A tryptophan on one of the target's helices, with methionine and phenylalanine side chains nearby, marks a broad hydrophobic site that also takes in the edge of a β-strand. The target is a DUF4238 domain-containing protein from Veillonella, and its partner here is an 87-residue minibinder. All structures and binding effects described are computed; none is measured.

Target sequence: MTKTKRQHYVPQFLLRFFSDLSNVKSKSIISMYILEQDIIKEKIPIMSVCYCENIYGDDDVVEKIFSKMESEWARVLNQINTSNRHIIKIKDKSNIASFIAFQYLRTKKREVFLERMTDEWIKFIDPKDAALFQNKLENNSSISINLLLIQFRAFRQYLSDLDYVILDNKSNIEFIISDNPVIFINIFSPNNFGVHSIGNVFWIPISPRKLLLLYDRKAINLTASGFEISSDEIIKAINSYQYIVMDKLLFNIHNDLNNYISYKDAIKSRGIYESKRSVQTFQTENDGLLVFLFPDFLKNYIDLNFIRLDSLLAQIPYSCRYNISRYKNLEQLYLYRKMFSDVLEWETFKKCILEYWALRR

Starting binder: MTVEEVRDFWRRIGRPPVFVELLEEEEDGTQTFHVIDEKGDHYLFIVVPSLERAFEKLLDAYNGNEPAIILLAQDEDDLDELARKVR

Computed backbone of the complex, before any changes:
């Protein structure tokens, strides 16, 4: 017998850090901005937002495993939020990496994408095959969980070599958080990158006053003195990324969205971001198929000013900053030789990458 | 498909590559290639034997934030028709 359960894709414990009544678990409430209606609602029960029924399917064992992981994430993040510590203890990095990876992959926005893809693909499927395909999609919670587990393991592995810090918000403006809260950008090759790339940056606000930041320290200098950010303008820039990536909801917004984000820039950047997400499909008379997936690389649309490329890599001209792995691979490096007509530019690129890899040893 | 056949196909769709490498060939015949285009951008090029496999690979690429081009072709006529339609 199957039982329907609410399973939150943004955990209740995370939203509670932004709650007006965070000490009362069963009565925790939050203010939110609703994109579709362009309104702010106060005093919304946290349990009523950011959930899907049966995300983990019917498997009680899988649910129990994830529930235990979530309990550990809650414990670690609560300790961070109640301390003055800026550097993450080595013992906690594995749990934090797991949290970031899981939260990045588990979003309603990814679920909506899957629904759209399904609808588009059904149009091109032979009716015989469509019935089988439809049946698998109706049971997609099991398929989605398997894909999530595979991607989670790989994603987590690539987070483990990043540096983890907590930045304190000393500005007049609180952090906000969306229903797609993990931000992933790259400041070296911002137009093409993956989890293995030089220059990766991840962040998530974990309270109105604390930001969890994971970054490629060998490629990036943080210029936030004492791990503190006092500039309202910088906090608005950080908050603007939550607006850019949100699906439906922003949390911890009171009165006016303009008080929290760089409104004009955020709206423009969201428009660009949403327009780049595309899947193009071509089909033949004989059931041939060609699919182009251009994922939406979240570019550094809004300058943060406190995240700067290290002087070593900054020697490489912007137009020559190709996507390349943090892990030494000479074969991959020399593939780029053909991209350079100027020998001095090639020698600069080669030298800087070799020196970067040497620093990581 | 061979690495040279992949290079030819990518040229025909208007995306001449500077690099093509076969990364993996699975038991069912699914092939995953690493392709770098003229701009230096990385793609997965995945040749699949069935629509179900195409969907699975599309989901994997989307979840991994990986640019991908996925091909299901029955014969050379499919490749010719797809190349014409893309242009």
């Amino acid at each position: 017998m199957t039982k329907t359960k609410r399973q939150h894709y943004v955990p209740q414990f995370l939203l509670r850090f932004f709650s007006d009544l965070s000490n009362v678990k069963s009565k925790s409430i939050i203010s939110m901005y609703i994109l579709e209606q362009d309104i702010i609602k106060e005093k919304i029960p946290i349990m009523s937002v950011c959930y899907c029924e049966n995300i983990y399917g019917d498997d009680d064992v899988v649910e129990k495993i994830f529930s235990k992981m979530e309990s550990e994430w809650a414990r670690v993040l609560n300790q961070i939020n109640t301390s003055n510590r800026h550097i993450i203890k080595i013992k906690d990095k594995s749990n934090i990496a797991s949290f970031i990876a899981f939260q990045y992959l588990r979003t309603k926005k990814r679920e909506v994408f899957l629904e759209r893809m399904t609808d588009e693909w059904i149009k091109f499927i032979d009716p015989k095959d469509a019935a089988l395909f439809q049946n698998k999609l109706e049971n997609n919670s099991s398929i989605s969980i398997n894909l999530l587990l595979i991607q989670f393991r790989a994603f987590r592995q690539y987070l483990s070599d990043l540096d983890y810090v907590i930045l304190d918000n000393k500005s007049n403006i609180e952090f906000i958080i969306s229903d797609n809260p993990v931000i992933f950008i790259n400041i070296f090759s911002p137009n093409n990158f993956g989890v293995h790339s030089i220059g990766n940056v991840f962040w998530i606000p974990i309270s109105p006053r604390k930001l969890l930041l994971l970054y490629d320290r060998k490629a990036i200098n943080l210029t936030a003195s004492g791990f503190e950010i006092s500039s309202d303008e910088i906090i608005k820039a950080i908050n603007s990324y939550q607006y850019i990536v949100m699906d439906k909801l922003l949390f911890n917004i009171h009165n006016d969205l303009n008080n929290y984000i760089s409104y004009k820039d955020a709206i423009k950047s969201r428009g660009i971001y949403e327009s780049k997400r595309s899947v193009q499909t071509f089909q033949t008379e004989n059931d041939g198929l060609l699919v182009f997936l251009f994922p939406d690389f979240l570019k550094n649309y809004i300058d943060l000013n406190f995240i700067r490329l290290d002087s070593l890599l900054a020697q490489i001209p912007y137009s020559c900053r190709y996507n390349i792995s943090r892990y030494k691979n000479l074969e991959q490096l020399y593939l780029y030789r053909k991209m350079f007509s100027d020998v001095l530019e090639w020698e600069t690129f080669k030298k800087c990458i070799l020196e970067y890899w040497a620093l990581r040893r | 498909m061979t690495v040279e056949e992949v290079r030819d196909f990518w040229r025909r769709i208007g995306r001449p590559p500077v690099f093509v490498e076969l990364l993996e060939e699975e038991e069912d015949g699914t092939q995953t290639f690493h392709v770098i285009d003229e701009k230096g951008d990385h793609y997965l090029f995945i040749v699949v034997p069935s629509l179900e496999r195409a969907f699975e690979k599309l989901l994997d690429a989307y979840n991994g934030n990986e640019p991908a081009i996925i091909l299901l072709a029955q014969d050379e006529d499919d490749l010719d028709e797809l190349a014409r339609k893309v242009r």

Residues numbered up to 87 below belong to the binder, and those above 100 to the target. In the starting model, the binder's fourth strand pairs with the target strand through backbone hydrogen bonds from A68, I70 and L72 to L293, V291 and L289. Its second helix lies against the tryptophan, W121, and its third covers the target's F282 to T284. Each mutant is compared with the parent sequence, the best design up to that point.

Bearing L58->Y, A68->W and Q74->S, the binder is predicted to hold the target with about unchanged strength. Y58 keeps the leucine's contacts with M117, W121 and L293, gives up V291, and hydrogen-bonds to the target backbone at M117 and T118. W68 reaches no more partners than alanine does, and S74 only grazes N286. Small losses elsewhere may offset the new bonds. The parent sequence stays.

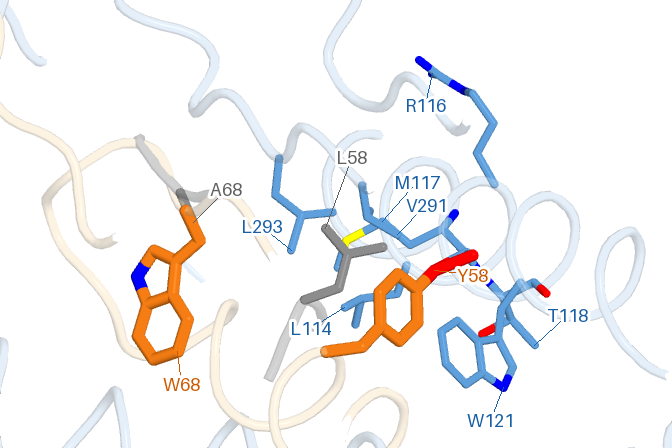
L58->Y and A68->W near the target's M117, T118, W121 and L293, with old side chains in gray, new ones in orange and target residues in blue. Here and below, any dashes link polar atoms that lie close in one sampled model; some don't hold up in repeat predictions, and the text doesn't count them.

The predicted grip of the I69->M, V86->R mutant loosens sharply, and it is discarded. In the parent sequence, I69 rests on L290 and F292, and V86 on F282 and F292. The mutant cannot be placed reliably on the target. A charge introduced between two phenylalanines is a plausible cause, although the methionine may contribute.

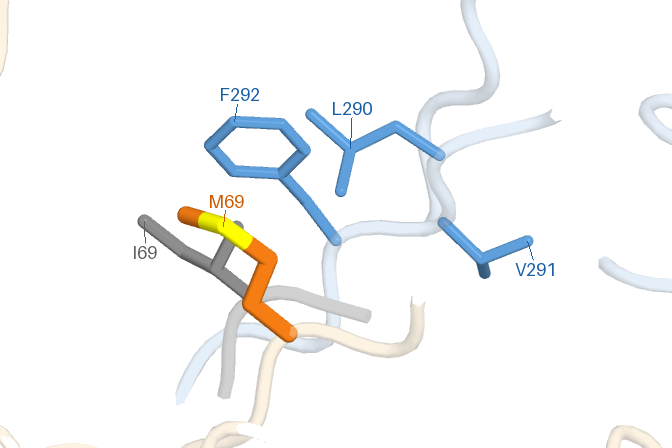
I69->M beside the target's L290, V291 and F292.

The computed affinity conferred by D41->M, A61->L and L82->P trails far behind that of the parent sequence, which is kept. D41 originally touches N192 and A61 skims L293, while L82 nestles among F282, Q283, T284, L289 and L290. No dependable complex emerges. Proline would both remove that leucine and strain the binder's third helix, making it the likeliest of the three culprits.

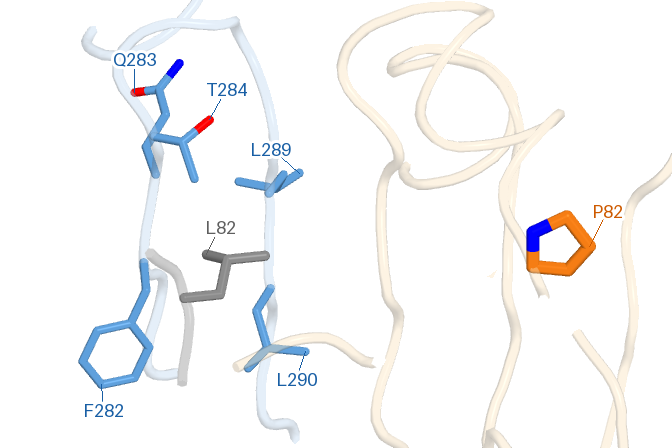
L82->P, with the mutant overlaid on the parent's pose, near the target's F282, T284, L289 and L290.

From the model, it seems that the H42->V, D60->N mutant binds about as strongly as the parent sequence. Valine forfeits the histidine's hydrogen bonds to Y336 and the backbone of N323. Meanwhile N60 forms one with Q151, which the aspartate only approaches. The changes may cancel, or neither may matter much, and they are not retained.

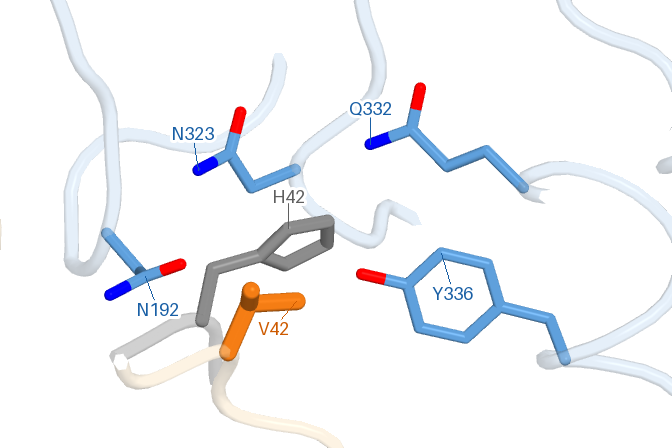
H42->V near the target's N192, N323 and Y336.

For A54->G, P67->Y and L71->A, predicted affinity stays near the parent's level. Y67 adds F294 to the proline's contacts with P295 and F297. G54 and A71, both smaller than the residues they replace, largely let go of W121 and L290 respectively. Added aromatic contact may compensate for the trimming, but the parent sequence remains in place.

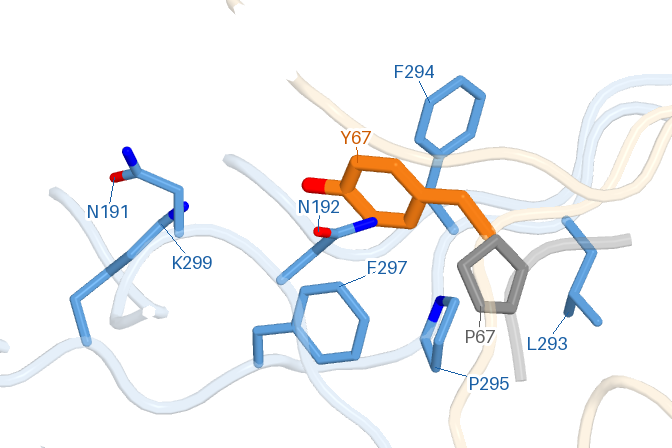
P67->Y beside the target's F294, P295 and F297.

The E52->D, E81->L, L82->Q mutant is expected to bind much less strongly, and is dropped. The parent's E52 forms a salt bridge with K136, and its E81 touches T284 near the like-charged E285. With no trustworthy pose for the mutant, the fate of these contacts is unknown. Any relief of repulsion at 81 may be outweighed by putting a polar amide in the largely hydrophobic seat of L82.

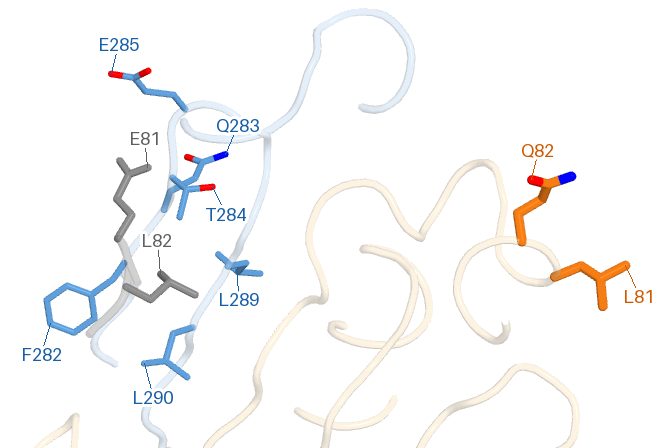
L82->Q and E81->L, overlaid on the parent's pose, near the target's F282, T284, E285 and L290.

Bearing I36->V and L72->F, the binder has essentially the same modelled affinity. V36 loses a marginal contact with L335. F72 trades side-chain contact with L289 for D287 but preserves the backbone bond to L289, which suggests that strand pairing matters more here than the exact side chain. Neither mutation is carried forward.

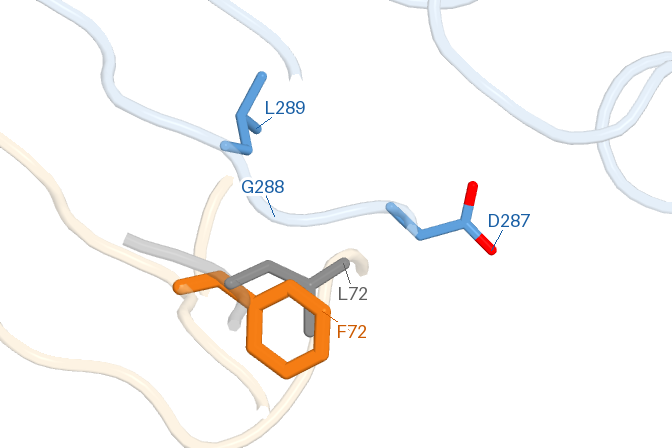
L72->F beside the target's D287, G288 and L289.

The predicted grip of the A61->H, G64->R, P67->V mutant tightens greatly, and it becomes the parent sequence. Where G64 merely brushes Q151, R64 makes a backbone-to-backbone hydrogen bond with V195. V67 retains P295 and F297, adds F294 and N192, and bonds to N192 through its backbone. H61, like alanine, hardly meets L293. Exchanging a flexible glycine and a constrained proline may reshape the end of the second helix and the following loop to suit the target, though no single mutation can be credited.

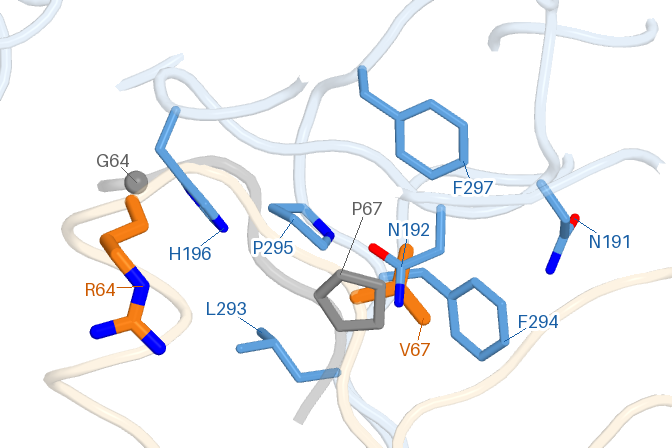
P67->V and G64->R near the target's N192, H196, F294, P295 and F297.

The computed affinity conferred by F55->L, R64->W and Q74->E trails that of the new parent sequence, which stands. L55 keeps F133 and gains L137, but loses the phenylalanine's contact with W121. W64 lies against Q151, A154 and V195 without the backbone bond, and E74 remains peripheral. The binder shifts on the target, so the added bulk at 64 may not repay the loss of two specific interactions.

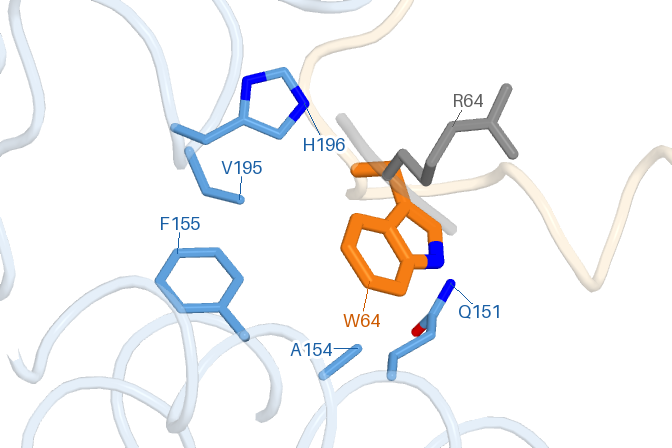
R64->W near the target's Q151, A154 and V195.

It seems from the prediction that the L82->R, K85->I mutant binds far less strongly than the parent sequence, and it is set aside. Neither new residue keeps a stable contact: the leucine's cluster is lost, as is the lysine's hydrogen bond to the backbone of Q283. The binder's D78 also leaves T284. The third helix appears to disengage, perhaps because arginine is costly to bury against F282 and L290.

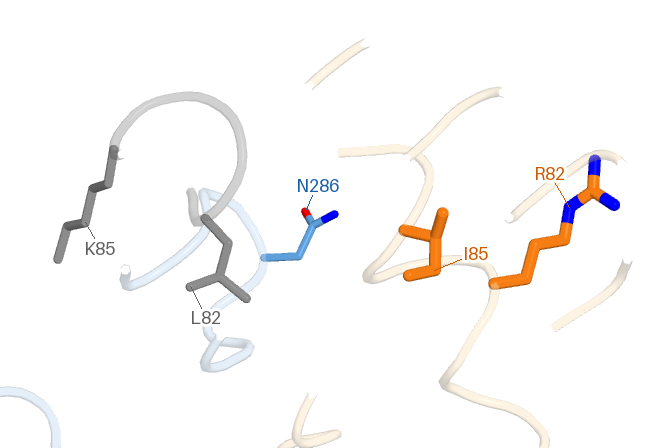
L82->R and K85->I, with the parent overlaid on the mutant's pose, near the target's N286.

For E66->M and V86->M, predicted affinity is diminished, and the parent sequence is unchanged. M66 abandons the glutamate's contact with H196 and only skirts L293 and P295. M86 keeps F282 and F292 and adds L290, yet the pose moves and the binder's F19, H42 and Y43 lose contacts. The target loop may prefer a polar partner at 66, or position 86 may lack room for a long side chain.

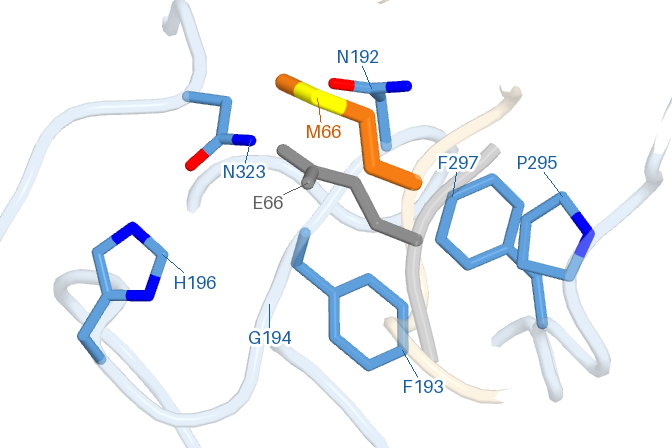
E66->M near the target's G194, H196 and P295.

The I70->K, E81->L, L82->T mutant is expected to bind much more weakly, and is not kept. It yields no credible pose. I70 sits in the middle of the paired strand, bonded to V291, where lysine could disturb the local packing. Threonine is smaller and more polar than L82, and less suited to a helix. Either could account for the decline.

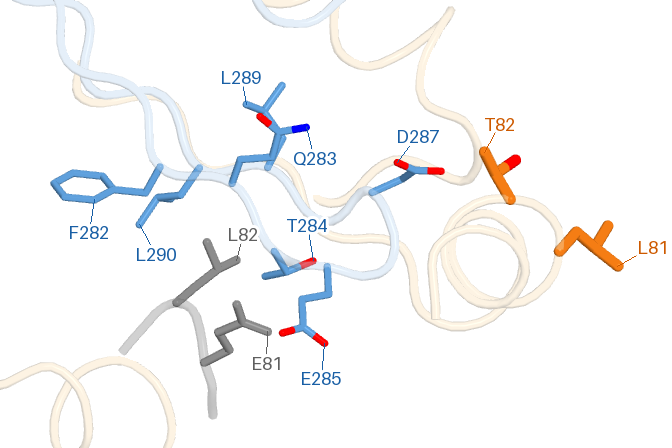
L82->T and E81->L, overlaid on the parent's pose, near the target's F282, T284, E285 and L289.

Bearing Y62->F and Q74->L, the binder is predicted to bind more strongly, and both mutations are adopted. F62 keeps the tyrosine's contacts with F113, L114, M117 and Q151, including the backbone bond to Q151, and adds L147. L74 settles against D287, which glutamine scarcely reaches. Removing a hydroxyl from mostly nonpolar surroundings plausibly helps, but the two effects are not separated.

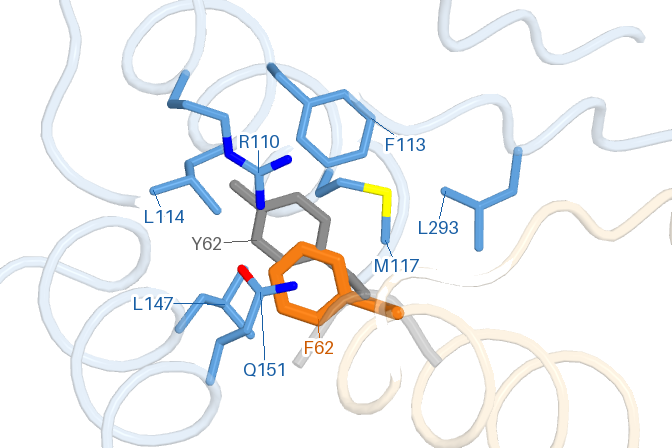
Y62->F among the target's F113, L114, M117, L147 and Q151.

This mutant is the best design overall. It carries A61->H, Y62->F, G64->R, P67->V and Q74->L, and is predicted to bind far better than the starting binder.

Final binder: MTVEEVRDFWRRIGRPPVFVELLEEEEDGTQTFHVIDEKGDHYLFIVVPSLERAFEKLLDHFNRNEVAIILLALDEDDLDELARKVR

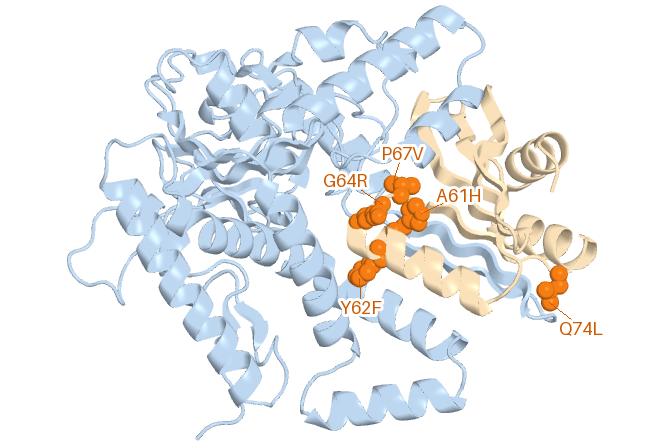
The whole final complex, with the target in pale blue, the binder in pale orange and side chains that differ from the start as orange spheres.

The predictions favor a binder that pairs its backbone at 68, 70 and 72 with the target's L289 to L293 strand and flanks that pairing with hydrophobic side chains. On one side, F55, L58 and F62 cover the target's helical surface around W121, M117 and F113. On the other, I69, L82 and a compact V86 cover F282, L290 and F292. Between helix and strand, the favored combination is R64, E66 and V67, which meets the target's V195, H196 and F294 to F297.

Larger aromatics at 58, 68 and 72 bring no evident predicted gain. The changes to avoid are charges at 70 or 86, tryptophan at 64, methionine at 66 or 86, and above all proline or polar residues at 82. Every mutant lacking L82 fares far worse in the models, although each carries other mutations, so these preferences remain inferences from combined changes.